# Reshaping a minibinder against HypA, substitution by substitution

The binder covers a patch of short strands and loops on HypA, a hydrogenase maturation factor from Actinomycetota. Much of this surface is nonpolar, with prolines, alanines and other aliphatic residues lying among exposed backbone groups and the occasional arginine. The 82-residue minibinder meets it mainly with its second and third helices and the loop between them.

Target sequence: MHELSIAQSVVSTVQAAVGGRGVLAVTLRIGPLAGVVPDALTFGWDVVTAGTPLEGARLDVERVPVEIMCAGCGTTGERTASPPWRCDACDGVCAPLGDGRTLEVGSVEVEDDVAVGA

Starting binder: QNKNENEKKSEEILEILKKIFRILFEEVKNGNLSSEKEKMLEMYLKAMTNLWEAMEDYSIEERIKALLEFMEEVLERIAAAQ

In silico complex, binder last:
Amino acid sequence: MHELSIAQSVVSTVQAAVGGRGVLAVTLRIGPLAGVVPDALTFGWDVVTAGTPLEGARLDVERVPVEIMCAGCGTTGERTASPPWRCDACDGVCAPLGDGRTLEVGSVEVEDDVAVGA
Amino acid sequence: QNKNENEKKSEEILEILKKIFRILFEEVKNGNLSSEKEKMLEMYLKAMTNLWEAMEDYSIEERIKALLEFMEEVLERIAAAQ
């Protein structure tokens, strides 16, 4: 499953970055064209984190908009929803001006008071 | 697998549509492209590619129809503005 592979990659990236600190939450930044189903990603997260140091960490999704342009009137705007897109002003076909495929770790919330040396 | 063959067919169709758009765009501009108009053309071609790829889960007929509609609307707006 595509989302399972994504979740695995996120876990690996986060573990490398936090250096053994406890993880409370991970925020993923996801564009409308990233090809990621949120429910499948959440399931994949639970699967890949089970039995790891990230088990129990929350996965939050931040939807990143894509800029669009209306063919009919030339107005630009932003969308977080998947296509098709229609212009609110003229009902023209809209197309994205960027690839809209953002998929990245936006932040990691770690425990501030994790383990003090004995 | 099947995805690779479908991607090649999909790319061929997209490139044909982009060639058609380029020809029609240059005809509307009477072949006199300033650097600003060249930037507009490249923006539209990129938008066509982005729209095509955004609709990868749609039927080929639906994708072609969407791009043809996009092309028509853009060209009509540009022609009216001259």
């Amino acid at each position: 499953m595509h989302e399972l592979s994504i979740a695995q990659s996120v876990v690996s990236t986060v573990q490398a970055a936090v250096g053994g600190r406890g993880v409370l939450a991970v925020t993923l930044r996801i564009g409308p064209l990233a090809g990621v189903v949120p429910d499948a990603l959440t399931f994949g997260w639970d699967v890949v984190t089970a039995g790891t140091p990230l088990e129990g960490a929350r996965l939050d999704v931040e939807r990143v908009p894509v800029e669009i342009m209306c063919a009919g009137c030339g107005t630009t705007g932003e969308r977080t929803a998947s296509p098709p897109w229609r212009c609110d002003a003229c009902d023209g076909v809209c197309a994205p001006l960027g690839d809209g495929r953002t998929l990245e770790v936006g932040s990691v919330e770690v425990e501030d008071d994790v383990a003090v040396g004995a | 697998q099947n995805k690779n063959e479908n991607e090649k067919k999909s790319e061929e169709i997209l490139e044909i549509l982009k060639k058609i758009f380029r020809i029609l765009f240059e005809e509307v501009k009477n072949g006199n492209l300033s650097s600003e108009k060249e930037k507009m053309l490249e923006m539209y071609l990129k938008a066509m590619t982005n729209l095509w790829e955004a609709m990868e889960d749609y039927s080929i007929e639906e994708r072609i129809k969407a791009l043809l509609e996009f092309m028509e609307e853009v060209l009509e707006r540009i022609a009216a503005a001259q």

All structures and outcomes here are computed, so every change in binding is a prediction rather than a measurement. Each trial modifies the current lead, the best design so far, and is compared with it. Substitutions always refer to the binder.

## Trial 1: Y44I + A47S + L51V + A66V

This combination is predicted to be very harmful and is dropped. In the starting design, Tyr44 rests against the target's Met69 and Leu51 against its Ala95 and Pro96, while Ala47 and Ala66 only graze the surface. The variant cannot be placed reliably, so its contacts are unknown. Shrinking two hydrophobic side chains and adding a polar serine may weaken helix 2's hold.

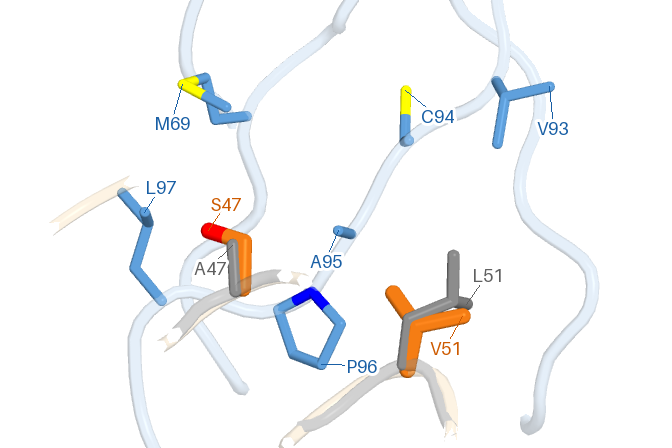
L51V and A47S, overlaid on the earlier pose near the target's Met69, Ala95 and Pro96, with old side chains gray, new ones orange and target residues blue. The close-ups each come from a single predicted structure, whose polar contacts are dashed; a bond that most other predictions lack is treated as absent in the text.

## Trial 2: E15A + E73Q

The pair is predicted to bind better and becomes the current lead. Position 15, on helix 1, has no lasting target contact before or after. On helix 3, Gln73 keeps the glutamate's contacts with the target's Ala71 and Gly92 and its hydrogen bond to the Val93 backbone, though it nestles less against Val93. A neutral amide may be easier to bury here than a charge, but alanine could also help by stabilizing its helix.

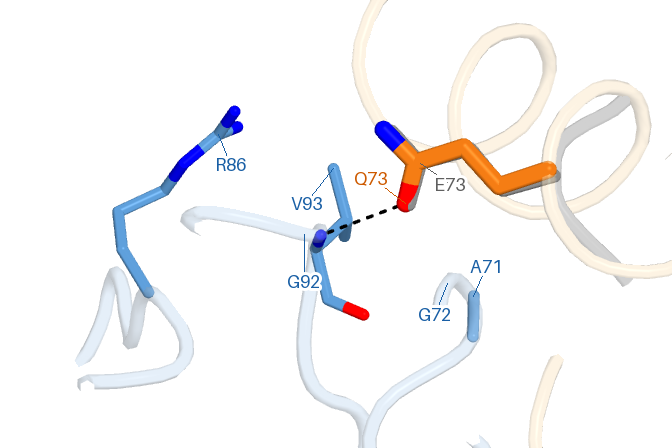
E73Q beside the target's Ala71, Gly92 and Val93.

## Trial 3: Y58H + A66V + V74L

The result is expected to be a stronger binder, and all three substitutions are carried forward. Loop residue Tyr58 hydrogen-bonds to the target's Pro83 backbone and leans on Pro84, whereas histidine only brushes them. The binder's Met55 now settles against both prolines, perhaps using room the smaller ring leaves. Val66 stays marginal, and Leu74 meets the target's Ala71 as valine did. No single substitution can be credited.

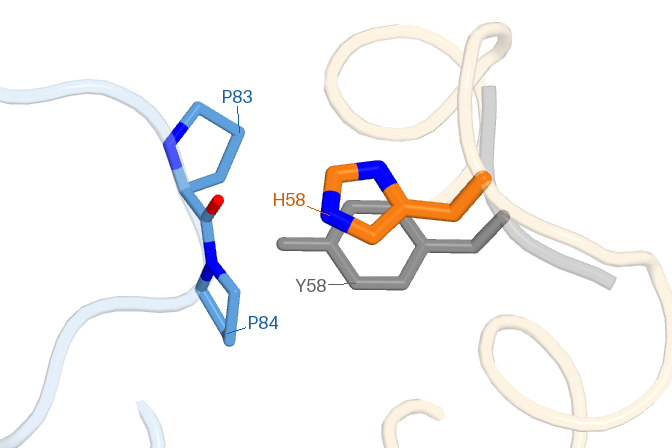
Y58H next to the target's Pro83 and Pro84.

## Trial 4: L51N + A54N + F70A + Q73K

This variant is predicted to bind far worse, with no dependable placement on the target. In the current lead, Leu51 covers the target's Ala95 and Pro96, Ala54 its Leu33 and Trp85, and Phe70 its Ala71, Val93 and Ala95. Two polar amides and the loss of an aromatic ring probably strip this hydrophobic center, while lysine brings a charge to Gln73's backbone-binding site.

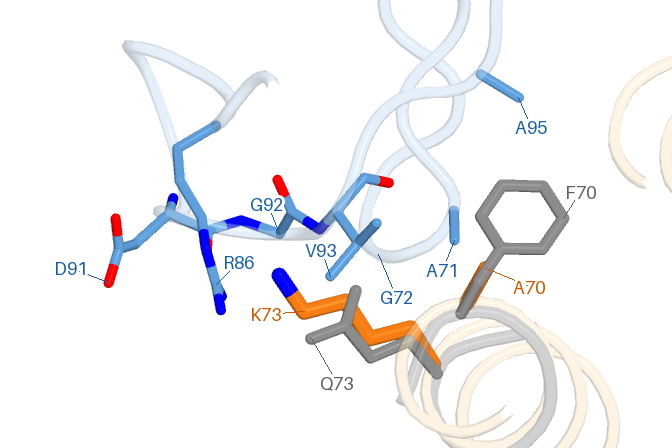
Q73K and F70A, overlaid on the earlier pose near the target's Ala71, Val93 and Ala95.

## Trial 5: H58K + V66L + Q73E + R77E

A much weaker binder is expected, and no trustworthy complex emerges. His58 and Val66 have only light contacts to lose. Arg77, however, hydrogen-bonds to the target's Ala71 backbone and lies against its Cys73. Glutamate is shorter and cannot donate a hydrogen bond to a carbonyl, and acids at 73 and 77, one helical turn apart, may repel each other.

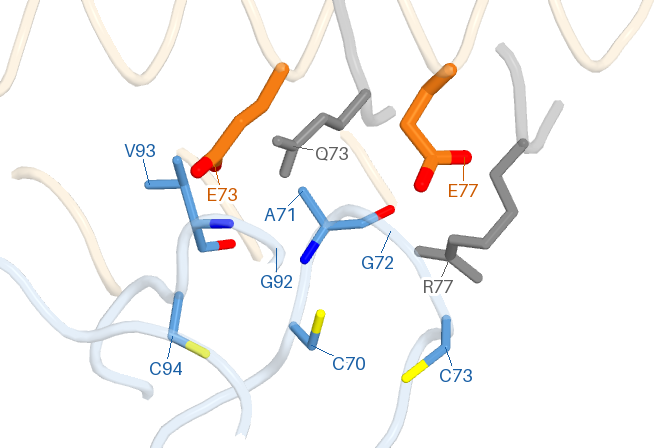
R77E and Q73E, overlaid on the earlier pose near the target's Ala71, Cys73 and Val93.

## Trial 6: I20E + L24R

These substitutions are predicted to be harmless, but offer no gain and are not kept. Both sit on helix 1, away from the target. Elsewhere, the binder's Phe70 gains contact with the target's Cys94, while the Glu53 backbone and Glu56 side chain lose their links to the target's Arg101. The unchanged outcome suggests those links are not decisive.

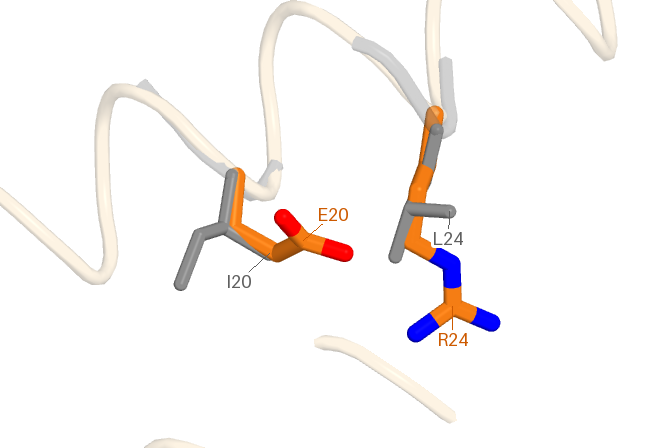
I20E and L24R, with no target residue close enough to draw.

## Trial 7: L51F + A54S + E56D + F70Y

The set is predicted to be strongly harmful, although many contacts survive. Phe51 adds the target's Val93 to leucine's partners, Ser54 exchanges Trp85 for Pro96, Asp56 keeps the salt bridge to Arg101, and Tyr70 meets the same residues as phenylalanine. The binder's Asn50, however, loses both its hydrogen bond and its packing with Pro96. That loss, or two new hydroxyls in nonpolar surroundings, could explain the decline.

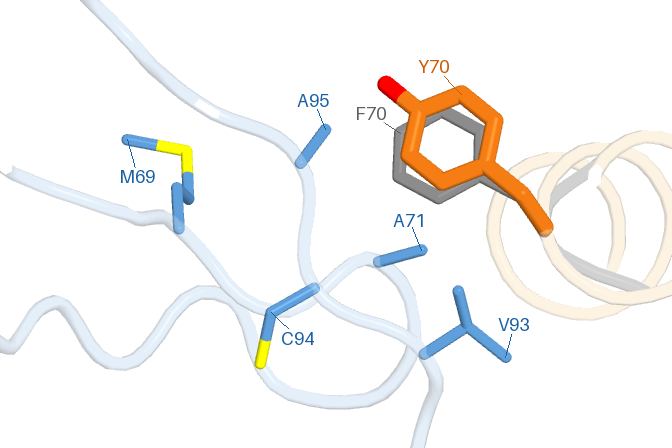
F70Y among the target's Ala71, Val93 and Ala95.

## Trial 8: L51F + E53L + A54Q + V66A

Binding is predicted to be far worse, and the variant's position on the target is uncertain. Glu53 binds the target's Arg101 through backbone, which leucine also has, and Val66 hardly reaches Val93. Suspicion therefore falls on helix 2's nonpolar contacts: phenylalanine may crowd Leu51's site, and glutamine may not fit where Ala54 meets the target's Leu33 and Trp85.

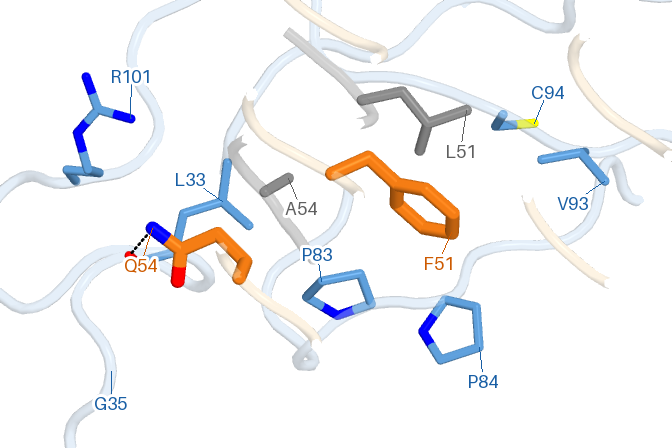
A54Q and L51F near the target's Leu33, Pro84 and Val93.

## Trial 9: A47V + E69W

The pair is expected to make a much weaker binder, for which no convincing complex is found. Ala47 lightly touches the target's Met69 and Ala95, and the binder's Glu69 forms a salt bridge with Arg86 while resting on Val93. Tryptophan replaces that charge with a bulky ring. Valine, which branches close to the backbone, may also sit poorly in the helix.

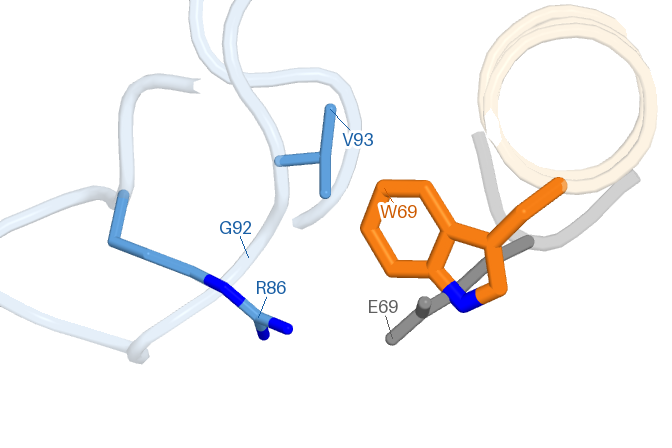
E69W near the target's Arg86, Gly92 and Val93.

## Trial 10: A54I + M55V + E56D + R77I

Together these are predicted to be very harmful, leaving the binding mode unresolved. Isoleucine adds bulk where Ala54 meets the target's Leu33 and Trp85, and valine shortens Met55's reach toward Pro83 and Pro84. Ile77 cannot make arginine's side-chain hydrogen bond to Ala71. Asp56 is a less obvious culprit, having kept the Arg101 salt bridge in trial 7.

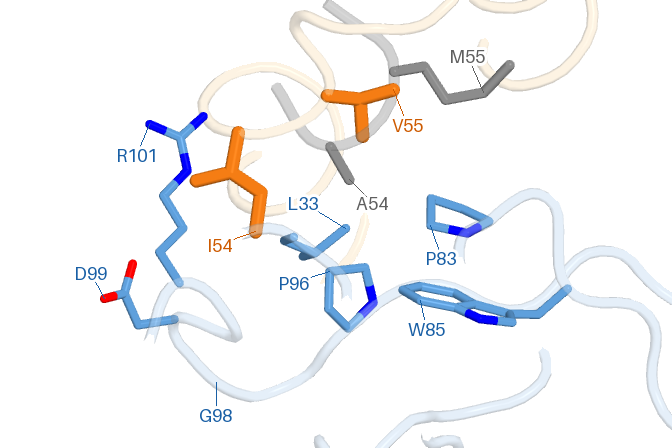
A54I and M55V near the target's Leu33, Pro83 and Trp85.

## Trial 11: K18R + N30K + M43F + A47L

This design is predicted to bind better and takes over as the current lead. Positions 18 and 30 remain clear of the target. Met43, in contact at the start, has no consistent partner by this stage, but Phe43 lies against the target's Met69 and Leu97. Leu47 turns alanine's glancing contact into packing against Ala95 and Leu97, and Phe70 picks up Cys94. Fuller hydrophobic coverage by helix 2 is the likely benefit, though the substitutions are not tested separately.

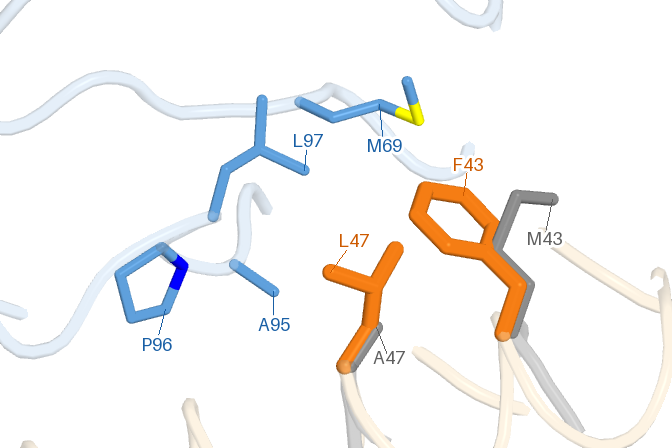
A47L and M43F beside the target's Met69, Ala95 and Leu97.

## Trial 12: L47S + H58F + E69W + Q73E

The variant is predicted to bind much worse, and it shifts on the target. Ser47 gives up leucine's close packing. His58, which in the current lead hydrogen-bonds to the target's Pro83 backbone, becomes a phenylalanine touching Leu33, Gly35, Ser82 and Pro83. Trp69 rests on Pro84, Arg86 and Val93, while Glu73 takes over the Arg86 salt bridge and loses the Val93 hydrogen bond.

The binder's Phe43 and Tyr44 move toward Ala71, Phe43 leaves Leu97, and Asn50 releases Pro96. The new contacts apparently cannot replace the old arrangement.

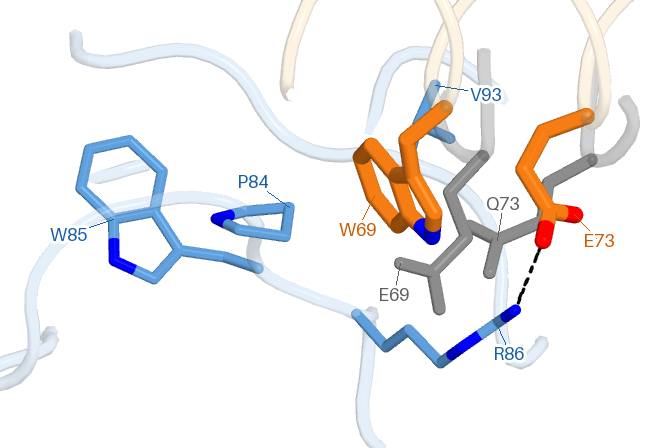
Q73E and E69W near the target's Pro84, Arg86 and Val93, with the old binder overlaid on the new pose.

## Trial 13: M55I + E69D

The change is predicted to be harmless, and the current lead stays. Ile55 holds the target's Pro83 but not Pro84, which His58 now touches. The shorter Asp69 only skims Arg86 and Val93, so the salt bridge seems dispensable here. Ala54 trades the target's Trp85 for Pro96, Leu51 loses Pro96, and Phe70 loses Cys94, all without a clear net effect.

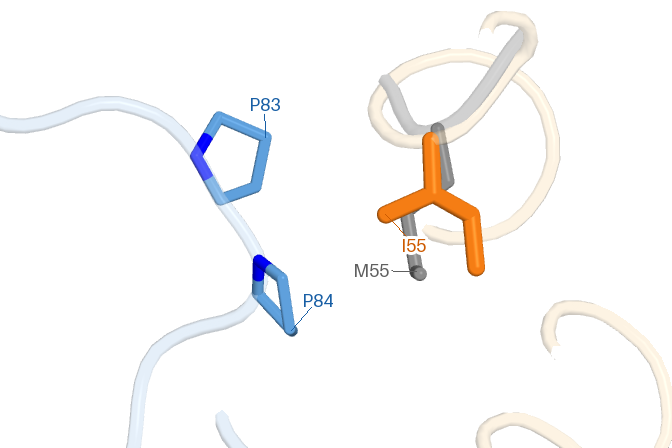
M55I beside the target's Pro83 and Pro84.

## Trial 14: L51Y + E56Y + L74I

A weaker binder is expected, so these substitutions are set aside. Tyr51 keeps the target's Ala95 but meets Val93 in place of Pro96. Tyr56 gives up the Arg101 salt bridge for a faint touch on Gly35, and Ile74 still contacts Ala71. Ala54 loses Trp85 and Phe70 loses Cys94. Since comparable losses are tolerated in trials 6 and 13, a poorly fitting ring at 51 is a plausible cause.

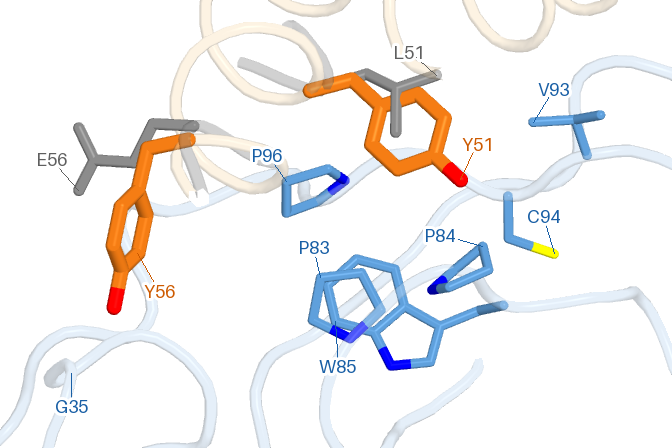
L51Y and E56Y near the target's Gly35, Val93 and Pro96.

## Trial 15: A54D + E56D + F70I

This trio is predicted to be severely harmful, and no reliable structure of the complex results. Aspartate puts a charge where Ala54 faces the target's nonpolar Leu33 and Trp85, near the shortened acid at 56. Isoleucine is hydrophobic but probably cannot span Ala71, Val93, Cys94 and Ala95 as Phe70's ring does.

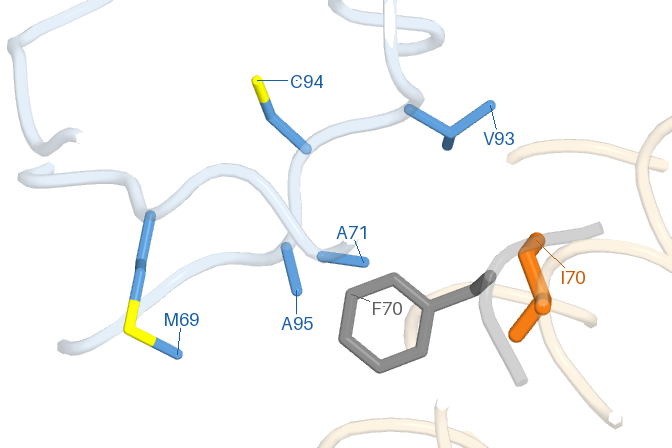
F70I among the target's Ala71, Val93, Cys94 and Ala95.

## Trial 16: F43V + N50L + E69D

The design is predicted to bind far worse and has no well-defined placement. Asp69 is tolerated in trial 13, which points toward the other substitutions. Valine may be too short to reach the target's Met69 and Leu97 as Phe43 does, and leucine lacks the amide with which Asn50 hydrogen-bonds to the Pro96 backbone.

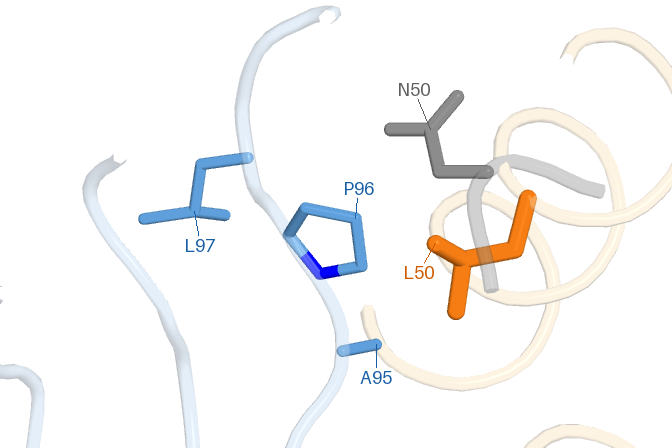
N50L, overlaid on the earlier pose near the target's Ala95, Pro96 and Leu97.

## Trial 17: E69W + R77M

This pair is expected to give a far weaker binder, again without a credible docked structure. Methionine resembles Arg77's flexible stem but cannot reproduce its hydrogen bond to the target's Ala71. Trp69 removes the salt bridge to Arg86, although trial 13 suggests that its bulk may matter more than the lost pairing.

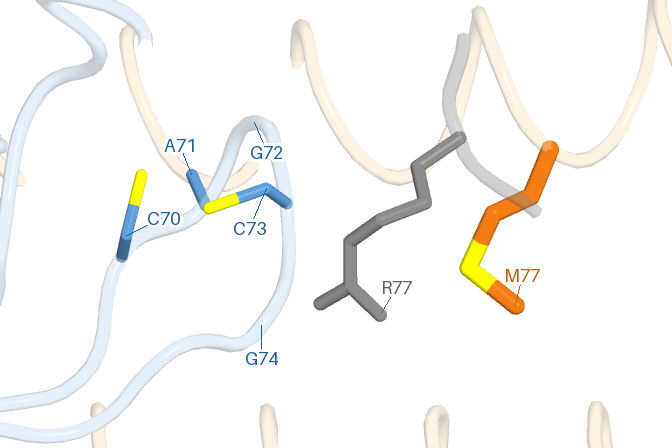
R77M, overlaid on the earlier pose near the target's Ala71, Gly72 and Cys73.

## What this surface of HypA wants

The best design comes from trial 11 and carries E15A + K18R + N30K + M43F + A47L + Y58H + A66V + E73Q + V74L. It is predicted to bind far better than the starting design, with a confidently modelled interface.

Final binder: QNKNENEKKSEEILAILRKIFRILFEEVKKGNLSSEKEKMLEFYLKLMTNLWEAMEDHSIEERIKVLLEFMEQLLERIAAAQ

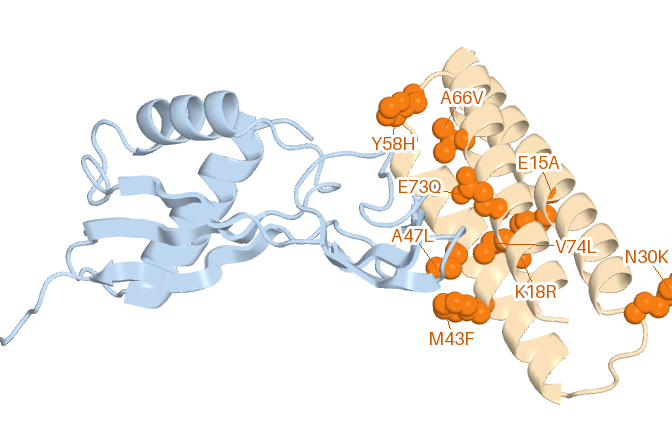
The final complex, with the target pale blue, the binder pale orange and side chains that differ from the start as orange spheres.

The predictions favor a fitted hydrophobic face. On helix 2, Phe43, Leu47 and Leu51 cover the target's Met69 and its Ala95 to Leu97 stretch, small Ala54 fits against Leu33 and Trp85, and Met55 meets Pro83 and Pro84. On helix 3, Phe70 spans the target's Ala71 and Val93 to Ala95, with Leu74 alongside.

They also favor side chains that hydrogen-bond to exposed target backbone: Asn50 to Pro96, His58 to Pro83, Gln73 to Val93 and Arg77 to Ala71. The salt bridges from the binder's Glu56 and Glu69 appear more negotiable, and helix 1 tolerates the changes tried.

The predictions argue against enlarging Ala54 or making it polar, replacing Leu51, Phe70 or Arg77, and placing serine at 47, a charge at 73 or tryptophan at 69. Each of these is tested only alongside other substitutions, so the warnings rest on recurring patterns rather than isolated effects.